# Substitutions in a nanobody against an ArnR1-like winged-helix protein

The surface covered by this nanobody centred on a helix bearing a tryptophan and two methionines, with glutamates beside them and a basic loop nearby. It belonged to an ArnR1-like winged helix-turn-helix domain-containing protein from unclassified Nitrososphaerota. All structures and binding effects here were computed, not measured in a laboratory.

Target: MKDKKLKIHQEPNTKQIIHKKRQPKRIDLSIISRLLQSLYYNSGIKKTKIAIKCNLSYDKCVLYLNWLEMMELIERQKDEDGFETIVLSQRGSELYKRKLGDN

Starting nanobody: QVQLQESGGGLVQAGGSLRLSCTTSGFTSGRGVMSWFRQAPGEEREFVGAISRRTGKTYYADSVKGRFTISRDNAKNTFYLQMNSLKTEDTAVYYCAAFVLYISSSGGAYLEQYWGQGTQVTVSS

A model of the two together, with the target as the first chain:
């Protein structure tokens, strides 16, 4: 496989005292790796626990989980009490095992 | 190579509607996320909404939910942002973006980002 990297991205250079809670300006692969790893070893946990385990604010965790769902790397389920829980999809589990995992 | 081109921006009165188009080419996979962002003068770039390329699942920022709709025409390789009930605060440059997961034959995984050049939307009172 050719290691082809044609990337066009815009990263606004911003530094502001007042910060708004917003979607990430770019996707941080280290955060994705931490989320996939946490979900690989801790299937079916709630979003608040994921945020704690991954050392992320809740808002940032939710944003990245939305991205992972759109990428088909996670699925949302409900536990016995009706609370939303998160599991890796088959594709997410495969991705973690192949390259984004540190093992 | 992936290329994105926005079109359909312009001047519109408050309460009106406008549809933006993002024409895409060069994708090697049907997976990934297509997204709209916007940037008003003096502001940081802001997420508007996204759609999964394969599943069609959508997400929207709270500020546009119920007013904006993202859709796709696979035959035209085109991705749309339908904007209804426009407000003056929707005035911004709108950018189409693609986020693509690429897995090499050697097993490496790469998340690539692609951005269009932007199209201006101006909402007058």

Numbering runs sequentially along each chain, without an antibody scheme. Every substitution was made in the binder, mostly in its three binding loops (CDR1 to CDR3), and each round began from the best design so far, the parent.

## Round 1: Q113→E

Q113, in CDR3, lay against target R26. The Q113→E variant was predicted to leave the binder about as able to bind, and the parent stayed. The glutamate formed a salt bridge with R26, but the cost of stripping water from both charges may have cancelled the gain.

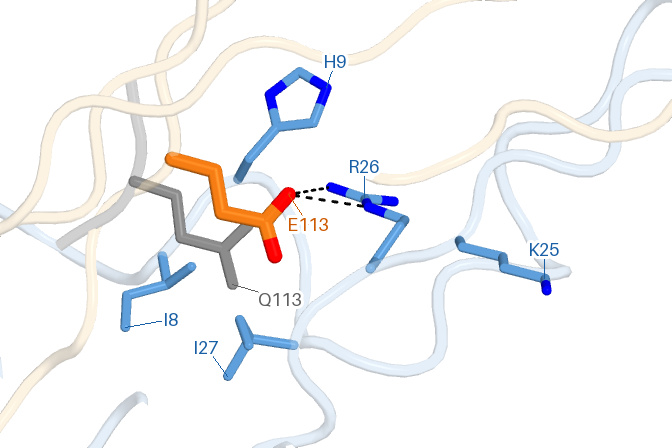
Q113→E near target K25, R26 and I27, with the old side chain gray, the new one orange and target residues blue. Throughout, dashed lines are the polar contacts of just the one model drawn; the text follows the consensus of the predictions, so the two can differ.

## Round 2: S104→I

S104, in CDR3, had no lasting contact with the target. According to the prediction, S104→I made the binder no better or worse at holding on, and it was not kept. The isoleucine only grazed target R98, probably burying too little surface to matter.

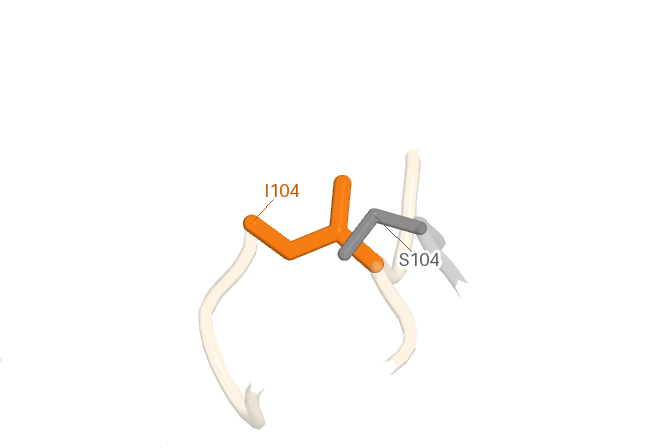
S104→I, with the parent laid onto the new pose and no target residue close enough to draw.

## Round 3: S35→L, I51→P and Y59→D

In CDR2, Y59 rested on target N66 and M70 and hydrogen-bonded to E69, while I51 brushed M70. CDR1's S35 had no steady partner. After these substitutions, the binder was expected to hold more loosely than the parent, which stayed. The variant could not be placed reliably. Aspartate may have repelled target E69, or proline distorted CDR2, but neither was tested alone.

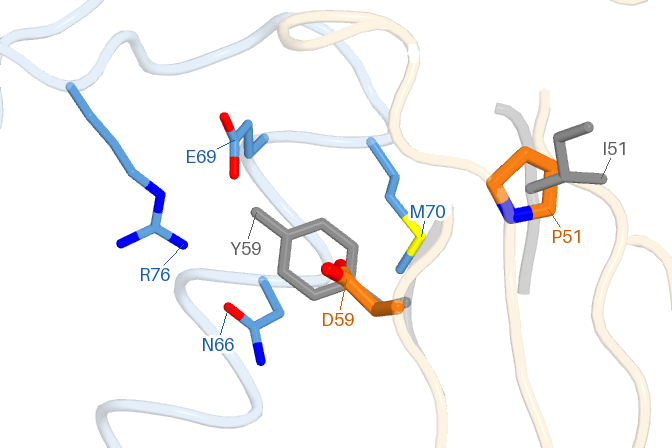
Y59→D and I51→P laid onto the parent's pose, with target N66, E69, M70 and R76.

## Round 4: F99→N

F99, in CDR3, sat against target I27 and W67. The F99→N variant showed essentially unchanged predicted binding and was set aside. Asparagine met target W67 and M71, and the binder resettled: its G107 backbone bonded to target R98, while its L111 left target I27, among other exchanges. The aromatic ring appeared dispensable.

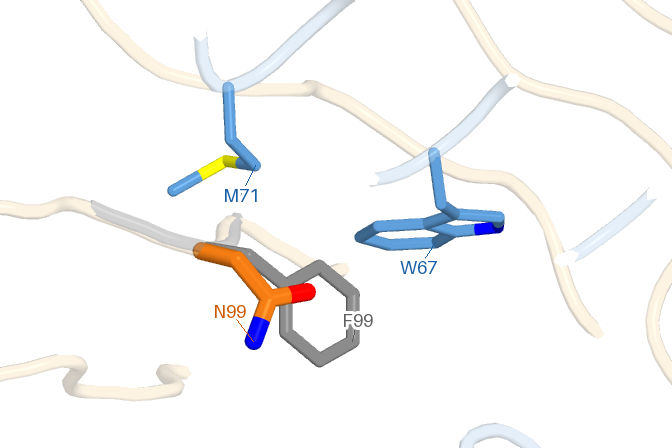
F99→N beside target W67 and M71, with the parent laid onto the new pose.

## Round 5: I103→Y, G107→E and L111→V

Within CDR3, I103 leaned on target L95, G107 skimmed target R98 and K99, and L111 covered target I27 and L29. The combination was predicted to leave the binder less able to bind and was dropped. No dependable pose emerged. Shortening L111 or enlarging I103 could have spoiled the hydrophobic fit.

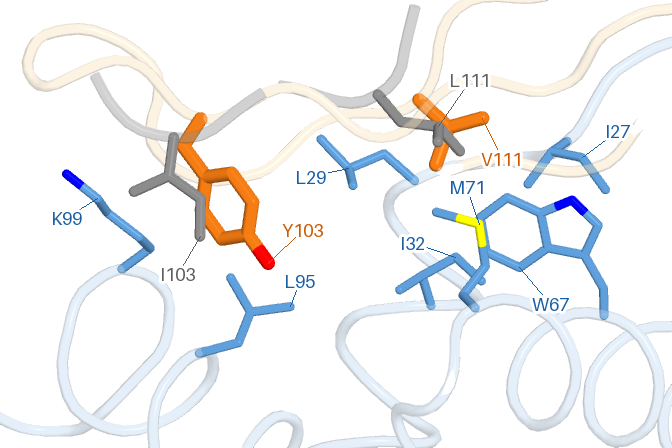
L111→V and I103→Y among target I27, L29, W67 and L95.

## Round 6: F99→Y

Binder F99, lying on target I27 and W67, received a hydroxyl group. According to the prediction, F99→Y made the binder neither better nor worse at holding the target, so phenylalanine remained. Tyrosine touched the same residues, and its hydroxyl apparently found no useful partner.

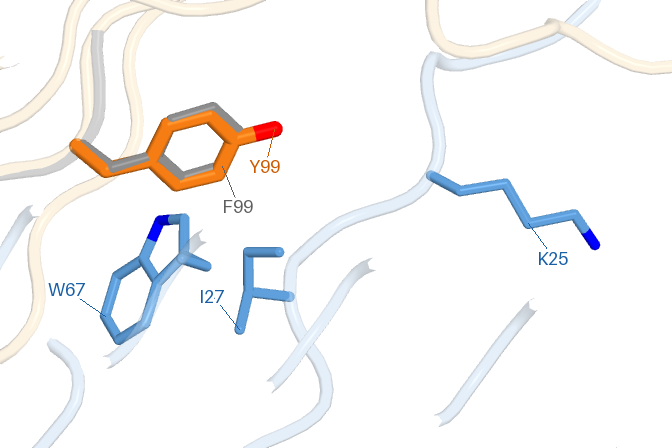
F99→Y beside target K25, I27 and W67, with the parent laid onto the new pose.

## Round 7: V33→M, A109→Q and E112→I

V33, in CDR1, nestled against target W67, M70 and M71. In CDR3, A109 lightly touched target L95 and K99, and E112 met target K7. After these substitutions, the modelled hold was looser than the parent's, and none was kept. The variant's placement was uncertain; crowding by methionine where valine had fitted was one possible cause.

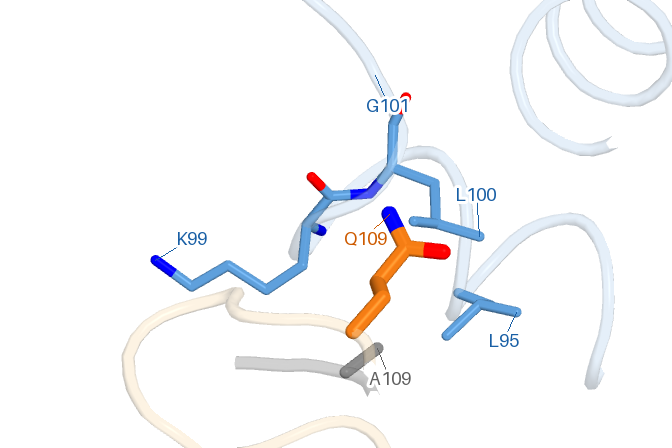
A109→Q laid onto the parent's pose, near target L95, K99, L100 and G101.

## Round 8: G107→Y

G107, in CDR3, made only glancing contact with target R98 and K99. The G107→Y variant showed much the same computed binding and was not retained. The tyrosine found no steady partner, and contacts gained elsewhere as the binder moved seemed to offset those lost.

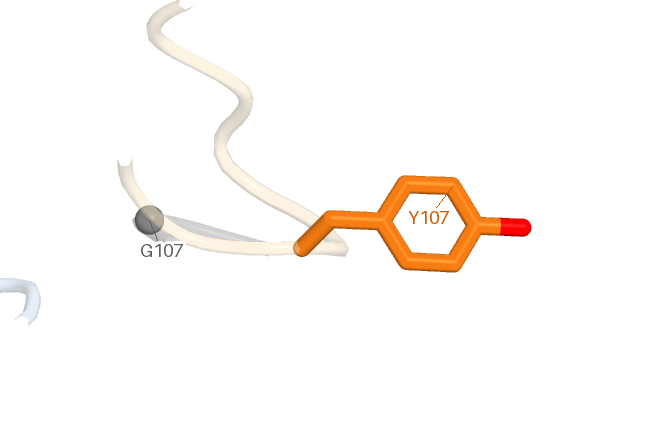
G107→Y, with the parent laid onto the new pose and no target residue within drawing range.

## Round 9: S52→A, G108→R and Q113→E

S52, in CDR2, touched target M70 and hydrogen-bonded to its backbone. In CDR3, G108 had no stable contact and Q113 lay against target R26. Together the substitutions were predicted to leave the binder better able to bind, and this variant became the parent.

A52 still touched target M70, without the hydrogen bond. R108 just reached the target's C-terminal tail, where acidic D102 might favor a positive charge. E113 stayed on target R26 and bonded to the backbone of I27. Since Q113→E alone had been neutral, the gain probably required at least one of its companions.

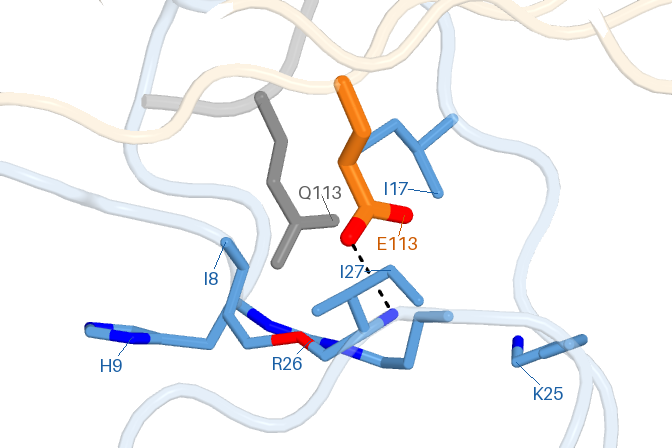
Q113→E with target K25, R26 and I27.

## Round 10: V100→I

V100, in CDR3, sat at the edge of target M71. After V100→I, the binder was expected to hold about as tightly as the parent, which stayed. Isoleucine's contact with M71 was equally faint, so the extra carbon seemed to add nothing.

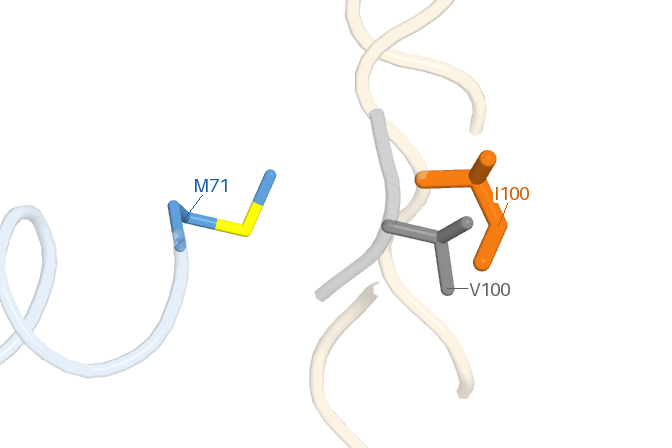
V100→I beside target M71.

## Round 11: R31→Y, R108→G and E113→Q

R31, in CDR1, formed a salt bridge with target E72 while lying against the like-charged R91. The other two substitutions restored starting residues, replacing R108 by the target's tail and E113 at target R26 and I27. The variant showed poorer predicted binding and was discarded. It had no trustworthy pose, and any of the three lost charges could have mattered.

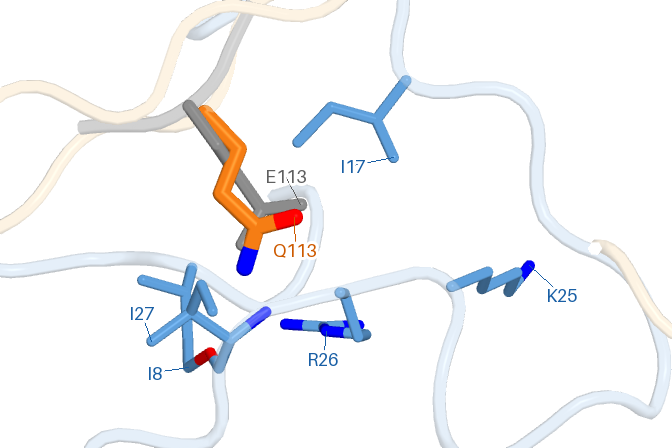
E113→Q laid onto the parent's pose, near target K25, R26 and I27.

## Round 12: Y110→V

Y110, in CDR3, hydrogen-bonded to the backbone of target K2 and D3 and rested on D3 and K4. According to the prediction, Y110→V made little difference to the binder's hold, and tyrosine stayed. Valine kept none of these contacts, suggesting that the target's possibly flexible N-terminus contributed little.

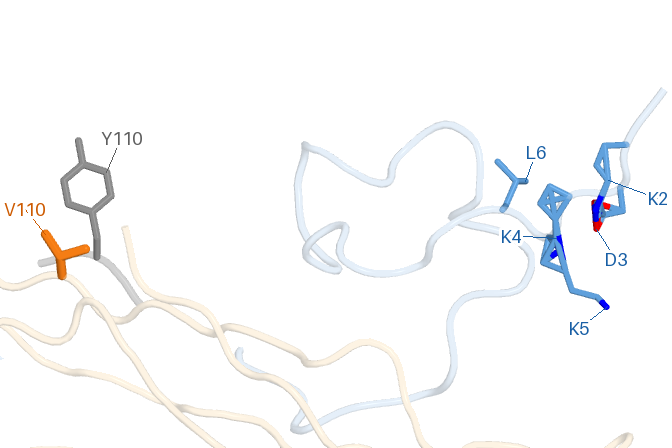
Y110→V with target residues K2 through L6.

## Round 13: F99→S

Binder F99 still lay against target I27 and W67 when it was exchanged for serine. After F99→S, the binder was predicted to hold far more tightly than the parent, and the substitution was carried forward.

Serine kept contact with target W67 and hydrogen-bonded to R26. In the adjusted pose, the binder's framework gained contacts too, F37 with target R26 and W115 with target Q23. A small polar residue probably let the basic loop settle against the nanobody. Asparagine had brought no such gain, perhaps because it was larger or was tried in an earlier parent.

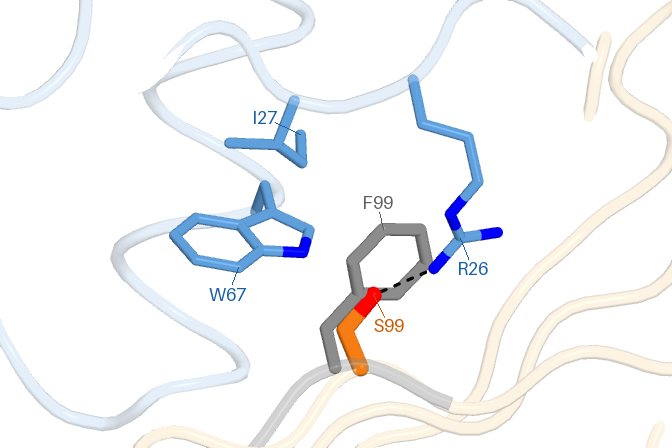
F99→S with target R26, I27 and W67.

## Round 14: L101→E, I103→D and E113→Q

In CDR3, L101 lay against target M71 and L95, I103 grazed target R98, and E113 rested on target R26. The variant showed much poorer computed binding and was dropped. Yet it gained salt bridges, including E101 to target R91 and D103 to target R98, while Q113 met target I27. These pairs probably could not repay the loss of leucine's hydrophobic contacts or of the charge at 113.

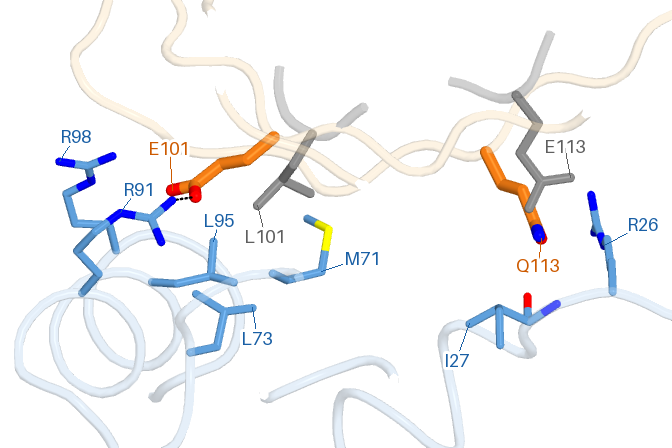
L101→E and E113→Q with target R26, I27, M71, R91 and L95.

## Round 15: R31→Y

Binder R31, paired with target E72 and adjacent to R91, was now changed alone. The R31→Y variant was predicted to be far less able to bind, so arginine stayed. Tyrosine touched both target residues but could not form the salt bridge, and binder Y59 lost a hydrogen bond to target R76. Arginine's attraction to E72 apparently outweighed any repulsion from R91.

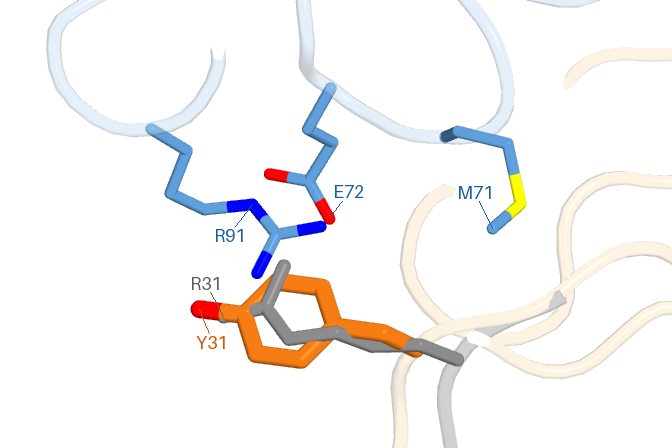
R31→Y with target M71, E72 and R91.

## Round 16: G32→I, G107→P and E113→M

G32, in CDR1, skimmed target M70 and M71. In CDR3, the G107 backbone bonded to target K99, and E113 lay on target R26. According to the prediction, these substitutions made the binder much worse at holding the target, and none was kept.

I32 only brushed target M71, P107 lost the backbone bond, and M113 had no lasting contact. Binder F37 and W115 also left target R26 and Q23. Both a weakened grip on the basic loop and the replacement of flexible glycines were plausible causes.

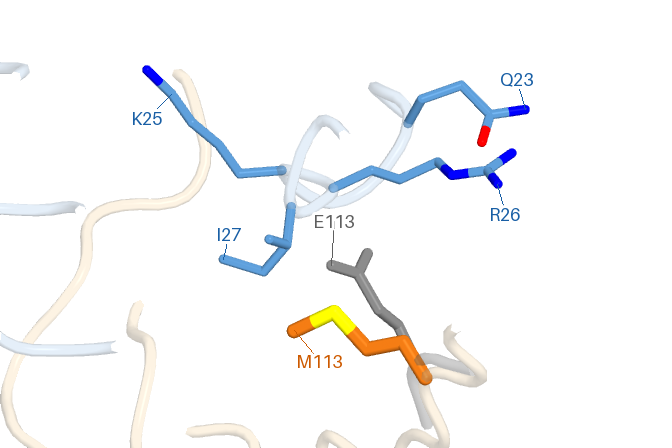
E113→M with target Q23, K25, R26 and I27.

## Round 17: S99→M

Binder S99 hydrogen-bonded to target R26 and touched W67. After S99→M, the modelled hold was far looser than the parent's, and serine remained. Methionine lay on target I27 and W67, as phenylalanine had, and the framework contacts gained in round 13 disappeared. This supported the idea that bulk here kept the basic loop from settling.

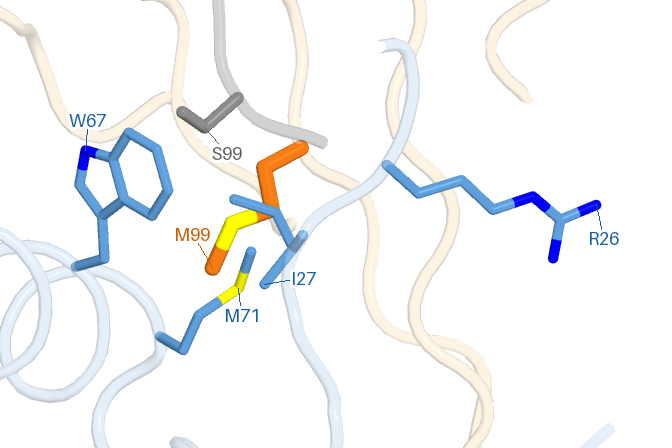
S99→M with target R26, I27, W67 and M71.

## Round 18: I51→W, V100→I and I103→Q

I51 in CDR2 and V100 and I103 in CDR3 made marginal contact with target M70, M71 and R98, respectively. The variant showed much poorer predicted binding and was discarded. None of the new residues held a target contact, and binder Y59 lost its bond to target R76. The contacts hardly explained so large a drop, though tryptophan may have disturbed the nanobody's own packing.

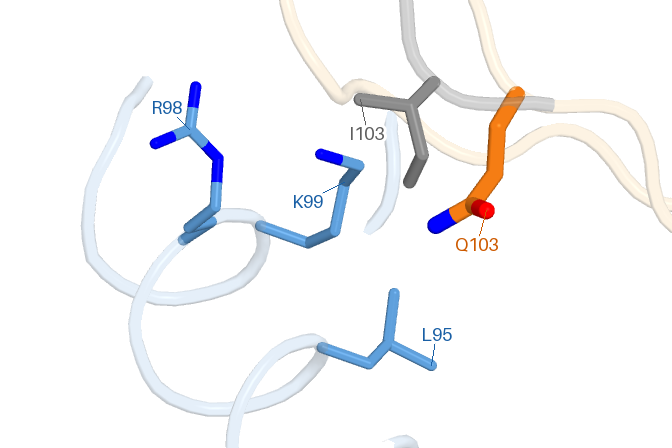
I103→Q with target L95, R98 and K99.

## Round 19: V100→S

V100, in CDR3, was still only just within reach of target M71. The V100→S variant was predicted to leave the binder better able to bind, and it became the parent. S100 touched M71 just as lightly, but neighboring S99 gained a hydrogen bond to target W67, while binder L111 left target L29. The benefit seemed indirect: unlike branched valine or isoleucine, serine may have let CDR3 adjust.

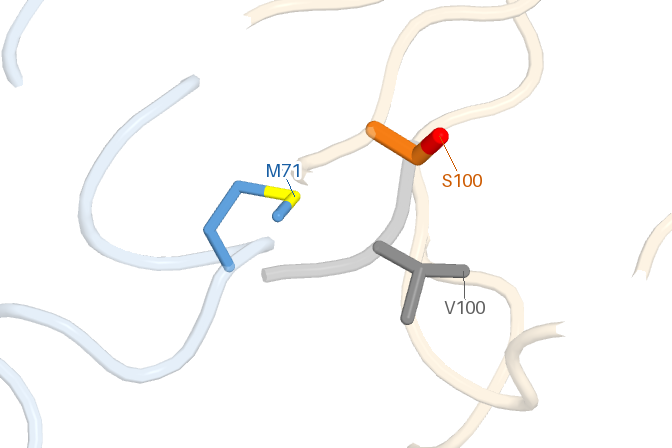
V100→S beside target M71.

## The resulting design

The best design came from round 19 and carried S52→A, F99→S, V100→S, G108→R and Q113→E. It was predicted to bind far better than the starting nanobody, with a confidently modelled interface.

Final nanobody: QVQLQESGGGLVQAGGSLRLSCTTSGFTSGRGVMSWFRQAPGEEREFVGAIARRTGKTYYADSVKGRFTISRDNAKNTFYLQMNSLKTEDTAVYYCAASSLYISSSGRAYLEEYWGQGTQVTVSS

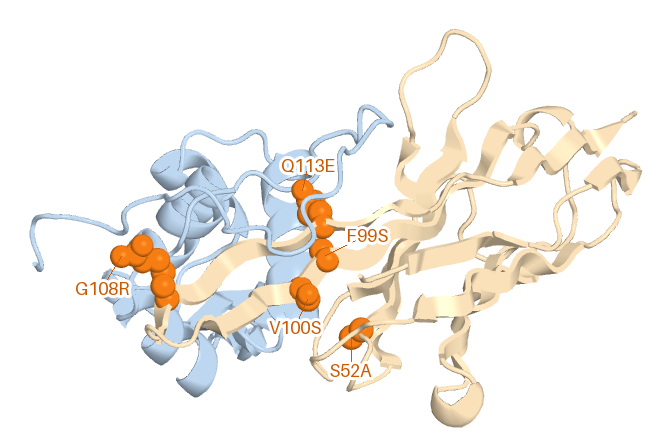
The final complex, with the target pale blue, the binder pale orange and side chains that differ from the start as orange spheres.

## What this target wants from a binder

The predictions favored hydrophobic cover over target W67, M70, M71 and nearby I27 and L95, supplied by binder V33, A50, A52, L101 and L111. Polar partners surrounded that patch: binder R31 and R54 paired with target E72, Y59 bonded to target E69 and R76, and E113 engaged target R26 and I27. Among these polar contacts, a single substitution gave clear support only to the arginine at 31.

The clearest predicted gain came from a small polar side chain at binder position 99, with framework F37 and W115 meeting the target's basic loop. Serine at 100 helped further, and in the final model binder residues 107 to 110 ran along target R98 to G101, partly through backbone hydrogen bonds.

The predictions argued against bulk at binder position 99 and against giving up the positive charge at 31. Less certainly, because the changes came in groups, they disfavored acids in place of binder Y59 or L101, proline or tryptophan at 51, and an uncharged residue at 113. Enlarging peripheral side chains brought no predicted benefit, and a new salt bridge was not in itself a sign of a better design.